Substitutions in a minibinder against aspartate 1-decarboxylase

Target, aspartate 1-decarboxylase from Verrucomicrobiales (possibly a single domain): MLRQYLKSKIHRAVITQADIEYEGSIELPGNLMDEVDLVEGEKVLVASVTSGNRLETYAQRGADGTDFIINGGAAHRIKKGERVTIMAWGLSEGPVVARRIVMNEKNEVVARSGPENPRERVPYGESQ

Starting binder, 88 residues: SEKIEELIELLEELVEEEGGELNFFFDDMYDPFDWEEIKVKGKNIKSAAKRIVAAQAKRGKPLLLAKDKKKVKKLEELLEEIVEELEQ

Folding the sequences together gives this model.
Amino acid sequence: MLRQYLKSKIHRAVITQADIEYEGSIELPGNLMDEVDLVEGEKVLVASVTSGNRLETYAQRGADGTDFIINGGAAHRIKKGERVTIMAWGLSEGPVVARRIVMNEKNEVVARSGPENPRERVPYGESQ
Amino acid sequence: SEKIEELIELLEELVEEEGGELNFFFDDMYDPFDWEEIKVKGKNIKSAAKRIVAAQAKRGKPLLLAKDKKKVKKLEELLEEIVEELEQ
Repeated sequence: MLRQYLKSKIHRAVITQADIEYEGSIELPGNLMDEVDLVEGEKVLVASVTSGNRLETYAQRGADGTDFIINGGAAHRIKKGERVTIMAWGLSEGPVVARRIVMNEKNEVVARSGPENPRERVPYGESQ
Repeated sequence: SEKIEELIELLEELVEEEGGELNFFFDDMYDPFDWEEIKVKGKNIKSAAKRIVAAQAKRGKPLLLAKDKKKVKKLEELLEEIVEELEQ
């Protein structure tokens, strides 16, 4: 039976831009999407550490670097300068080892956990 | 407590290699707002070591990033051993 299991998590990312005029999405640095196994169009939860607001949207691949951009109606609820946790679940027959990173105030990775090989699925309880 | 002294020594080495600070981040698998962050610095390594052991016992393995992967693996194994002894 396929169930939803956490596979990707980004802690405390700073929203660098919020644009109401675009279709709803969260644009992430492409290099960070690769690090946590996110692809264009994946459904994500975006939860503001700053305000407590939550929303579901999709991931859009942005330029490598430090820009996290909230687009569309979500920009009414989560603003530039807020810090967010971004989570994604995948379908699997059992739990998988999630790829997780923590951002500092400059959107640089300061901690991580999970498989180092991008896109590799590691079943829970296996080494590496 | 001999394993705790070994932990302190390993933390001292890693902190120096990372330029004076090493960040341990203990999250919760499901709650996007629930974490404990322990920043280890030279001045408070002993107290940080105790907090890290307690946090790992409560929350499990932390998120961590350091250049010396061998020492990180050593640290992870040592922490697991210490926590296992406390739970017996």

The site is mostly β-strand, with charged and polar target residues (K9, H11, R12, T85, R100, R112) beside nonpolar ones (A47, V49, M87, V102, V110, A111). The binder meets it with two segments, residues 25 to 37 and 63 to 65. All structures, and all gains or losses in binding, are computed rather than measured. Each mutant is built on and compared with the incumbent, the best design so far.

L63H makes predicted binding much weaker. Binder L63 lies against target R100 to V102 and A111 to S113, and the mutant cannot be placed reliably. A polar ring probably suits this patch less well than a compact aliphatic group.

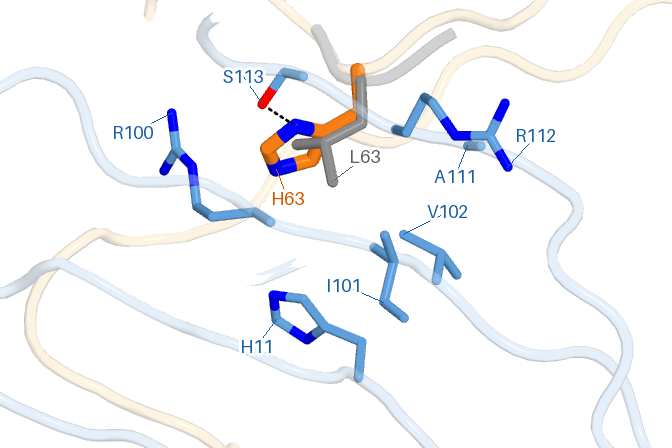
L63H near target R100, V102 and R112, with the old side chain gray, the new one orange and target residues blue. In every panel, a dashed line is a polar contact in that particular model; the text goes by what most predictions agree on, which may be fewer bonds.

With L64D, predicted binding is also much weaker. The backbone hydrogen bond from position 64 to target R112 survives, but neighboring binder L65 leaves target V109, V110 and A111. Aspartate may disturb the shape of this loop.

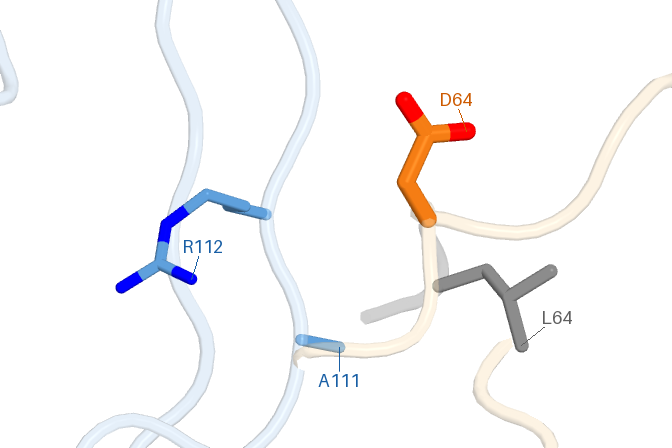
L64D beside target A111 and R112.

D27E+F33N gives much weaker predicted binding and no dependable model of the complex. In the incumbent, binder D27 forms salt bridges with target K9 and R100 and a hydrogen bond to H11, while F33 covers target A47, S48, V49 and G52. Either the longer acid or the loss of the aromatic ring could be responsible.

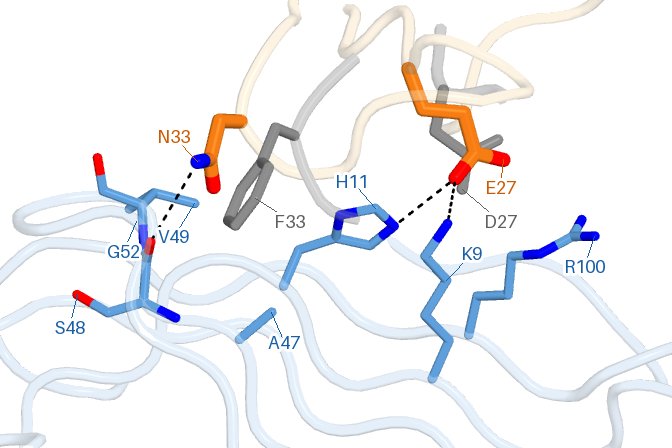
D27E+F33N with target K9, H11, R100 and A47 to V49.

F25L+D31K likewise weakens predicted binding sharply, leaving the placement uncertain. Binder F25 rests against target H11, R12 and V102, and D31 only grazes target K9. The pair removes a ring and puts positive charge near a lysine, and the effects cannot be separated.

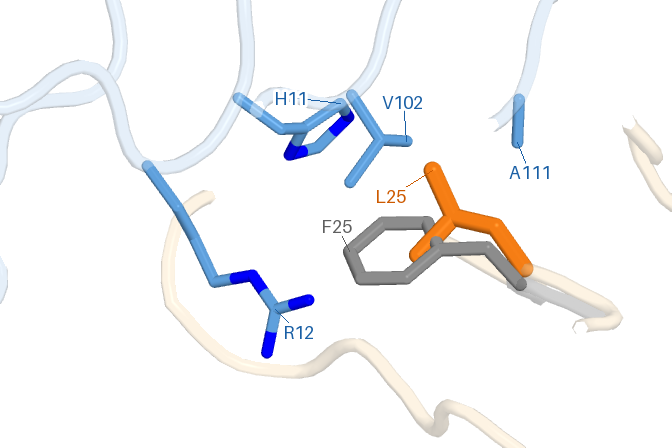
F25L, laid onto the earlier design's pose, with target H11, R12 and V102.

Predicted binding is weaker for K69Y. The binder's helical K69 brushes target E116, whereas tyrosine makes no lasting contact, and binder F25 and L65 lose some packing. A positive charge may be useful near this glutamate.

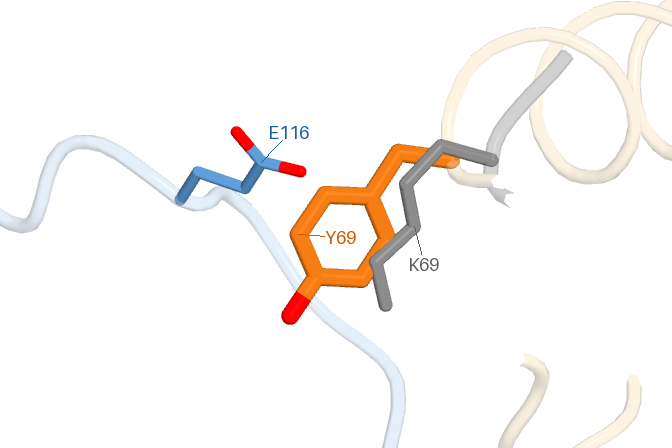
K69Y near target E116.

K61D+L64M yields stronger predicted binding and becomes the incumbent. Binder K61 scarcely reaches target R100, but D61 hydrogen-bonds to it through backbone. M64 retains the backbone bond to target R112, although binder L65 gives up V109 and A111. Removing positive charge near an arginine plausibly helps, but neither substitution is tested alone.

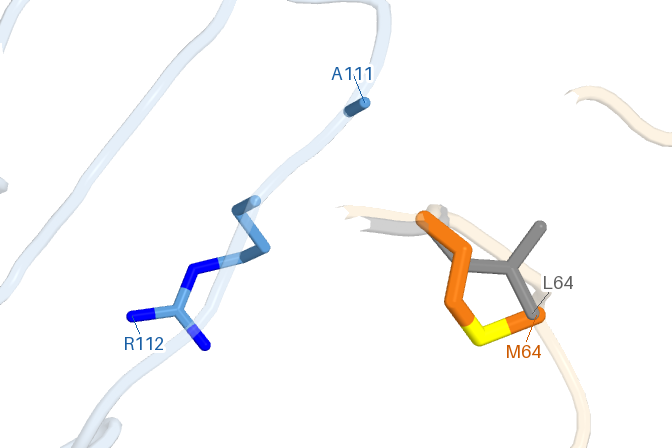
L64M beside target A111 and R112.

F33R leaves predicted binding weaker than the new incumbent's. Arginine touches target V49 and hydrogen-bonds to its backbone, but abandons A47, S48 and G52, and binder P32 also loses A47. The new bond apparently does not repay the loss of the ring's broad coverage.

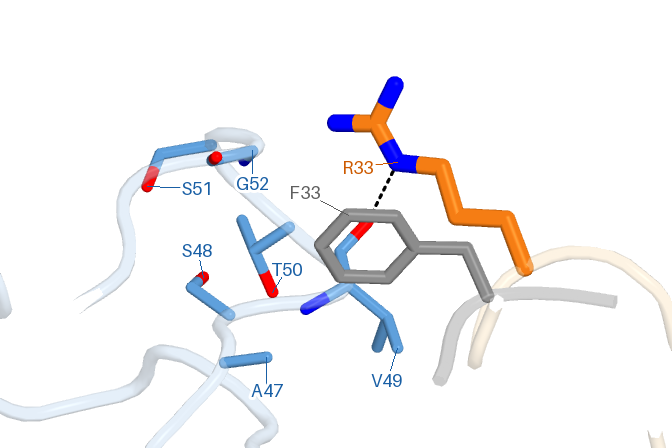
F33R with target A47 to G52.

For F25Y+K69R, predicted binding is weaker. Y25 keeps target V102 but trades H11 and R12 for A111, and R69 preserves the salt bridge that K69 makes with target E116 in the incumbent. Binder P32 loses its hydrogen bond to target T85, and E37 its salt bridge with R12. These shifts make the added hydroxyl a suspect, though the arginine may contribute.

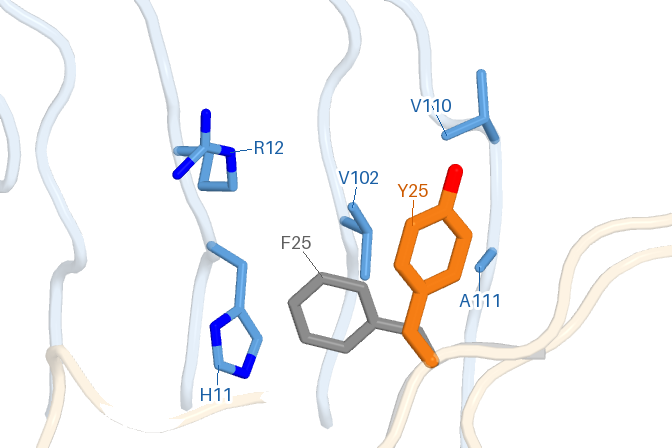
F25Y with target H11, R12, V102 and A111.

P32H+D61W is predicted to bind much more weakly, and its position on the target is unresolved. Binder P32 normally nestles against target A47, T85 and M87, while D61 bonds to R100. Both replacements add bulk, and histidine also removes proline's backbone constraint, so either could disrupt the fit.

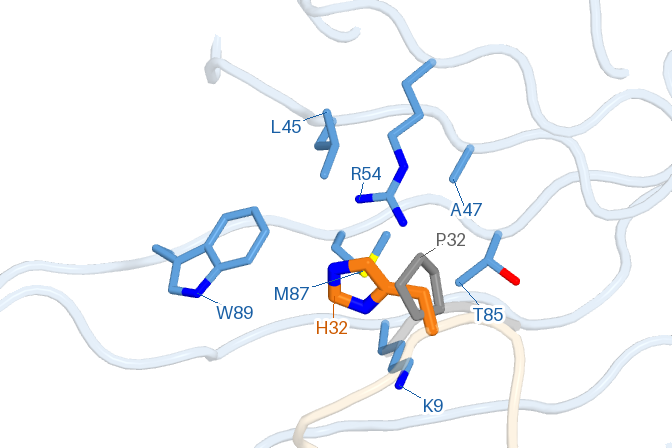
P32H with target A47, T85 and M87.

M64E makes predicted binding much weaker. The backbone bond to target R112 persists, but binder D61 loses its bond to R100, and L65 loses V110 and R112. As with aspartate, an acid here seems to unsettle its neighbors, despite the nearby arginine.

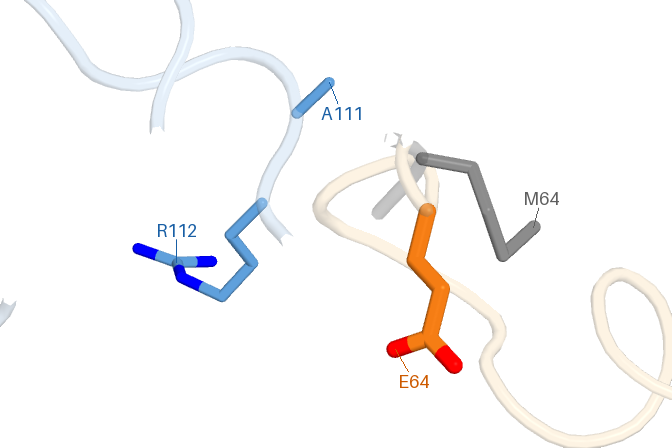
M64E beside target A111 and R112.

Weaker predicted binding follows M29L+E37L. Binder L29 settles against target L6, which methionine only skims, and makes a backbone hydrogen bond to K9. However, L37 cannot keep the salt bridge with target R12, and binder D61 loses its bond to R100. The polar losses may outweigh the gains, but the cost cannot be assigned to one substitution.

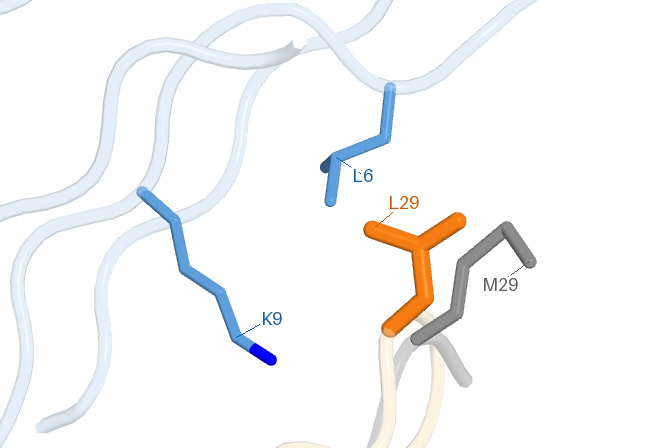
M29L with target L6 and K9.

D28Y+L63W produces much weaker predicted binding, with no trustworthy placement. Binder D28 ordinarily makes a backbone hydrogen bond to target K9, and L63 sits between the target strands bearing V102 and A111. Tryptophan may be too large there, although the loss of the acid at 28 could also matter.

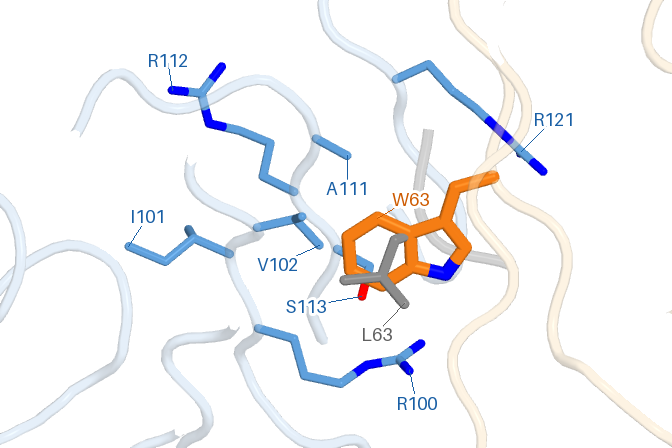
L63W with target R100 to V102 and A111 to S113.

L63F alone is enough to make predicted binding much weaker. The ring keeps most of leucine's partners and reaches target H11, but loses I101. Target R100 also loses its packing with binder D27 and its bond to D61. Since phenylalanine and histidine both fare poorly, shape probably matters here as well as hydrophobicity.

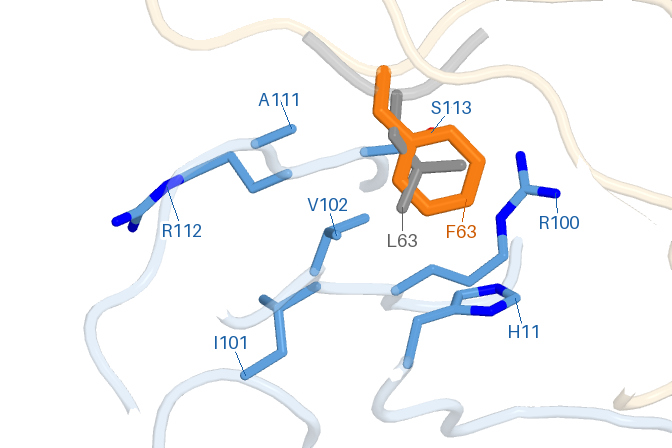
L63F with target H11, R100, V102 and R112.

With M64T, predicted binding again becomes much weaker. The backbone bond to target R112 remains, and binder L63 loses V102, a small change that hardly explains the outcome. Threonine is uncharged, so charge alone cannot account for this position's sensitivity. A long nonpolar side chain may support the loop best.

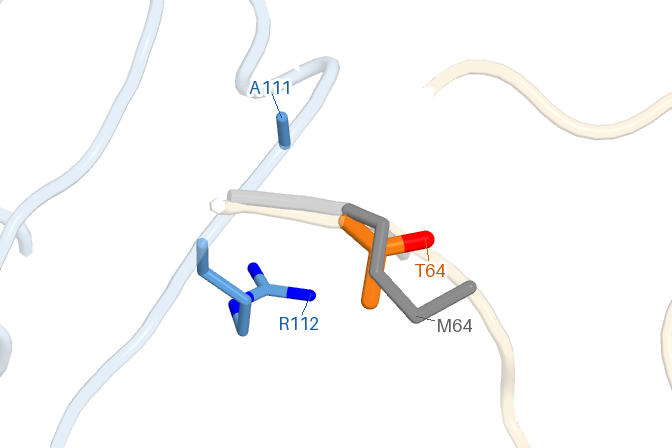
M64T beside target A111 and R112.

W35L makes predicted binding stronger and joins K61D+L64M in the incumbent. Tryptophan touches target R12 and V49, whereas leucine keeps R12 and reaches H11 and V102. Binder F25 shifts from target H11 and R12 to V110 and A111, and M29 gains a backbone hydrogen bond to K9. The smaller side chain seems to permit better packing, even though binder E37 loses its salt bridge with R12.

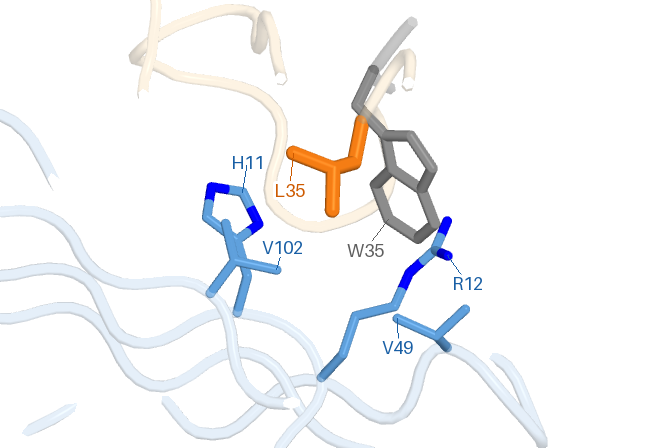
W35L with target H11, R12, V49 and V102.

Repeated on this incumbent, M64E still gives much weaker predicted binding. The backbone bond to target R112 holds, binder E37 regains R12, and binder A66 forms a backbone bond with target V110. Yet D61 again loses its bond to R100, and L63 loses I101 and V102. The new contacts apparently cannot offset the disturbance around L63.

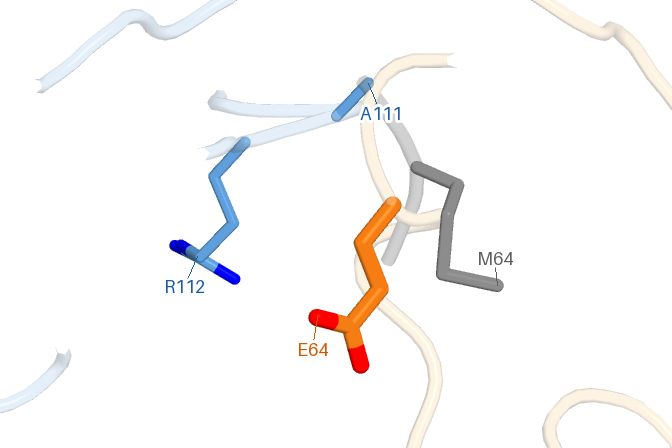
M64E in the L35 background, beside target A111 and R112.

P32D results in weaker predicted binding. Aspartate retains packing with target A47 and M87 and the backbone bond to T85, and adds a salt bridge with R54. However, packing with T85 disappears, binder F33 loses target G52, and M29 loses its bond to K9. Proline's rigidity and nonpolar ring may be worth more than the charge pair.

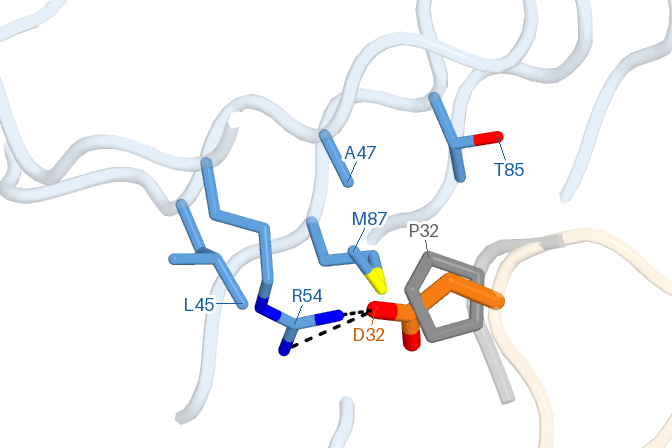
P32D with target A47, R54, T85 and M87.

Predicted binding is weaker with L65A. Binder L65 lies against target V110 and R112, while alanine makes only glancing contact with V110 and A111. A methyl group is probably too short to cover this surface.

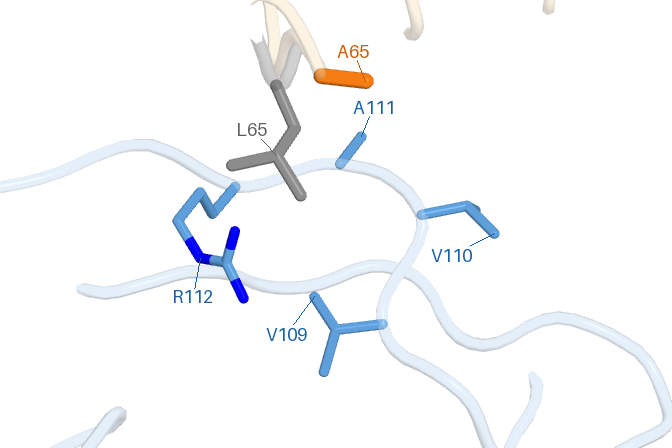
L65A with target V109 to R112.

The best design overall carries W35L+K61D+L64M. It has a confidently modelled interface and much stronger predicted binding than the start.

Its sequence is: SEKIEELIELLEELVEEEGGELNFFFDDMYDPFDLEEIKVKGKNIKSAAKRIVAAQAKRGDPLMLAKDKKKVKKLEELLEEIVEELEQ

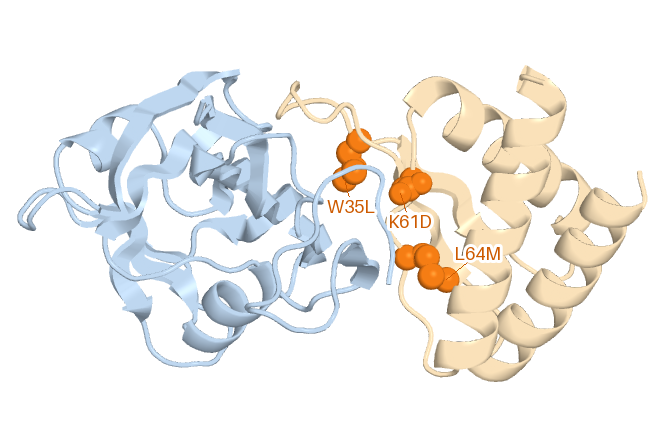
The final complex, with the target pale blue, the binder pale orange and side chains that differ from the start as orange spheres.

The predictions favor closely fitted nonpolar side chains on this target. Binder position 63 needs leucine against target R100 to V102 and A111 to S113, and position 35 does better with leucine than tryptophan against H11, R12 and V102. P32 and F33 cover the patch around target A47, V49 and M87, and L65 supplies reach to V110 and R112. Position 64 bonds to R112 through its backbone but still favors a long nonpolar side chain, methionine or leucine.

The favored design also sets binder D27 against target K9, H11 and R100, D61 near R100, K69 near E116, and F25 against V102, V110 and A111, while D28 and M29 make backbone bonds to K9. Of these, only position 69 is tested alone. The predictions argue against rings at 63, acids or threonine at 64, alanine at 65 and tyrosine at 69, and against trading the packing at 32 or 33 for a new salt bridge or hydrogen bond.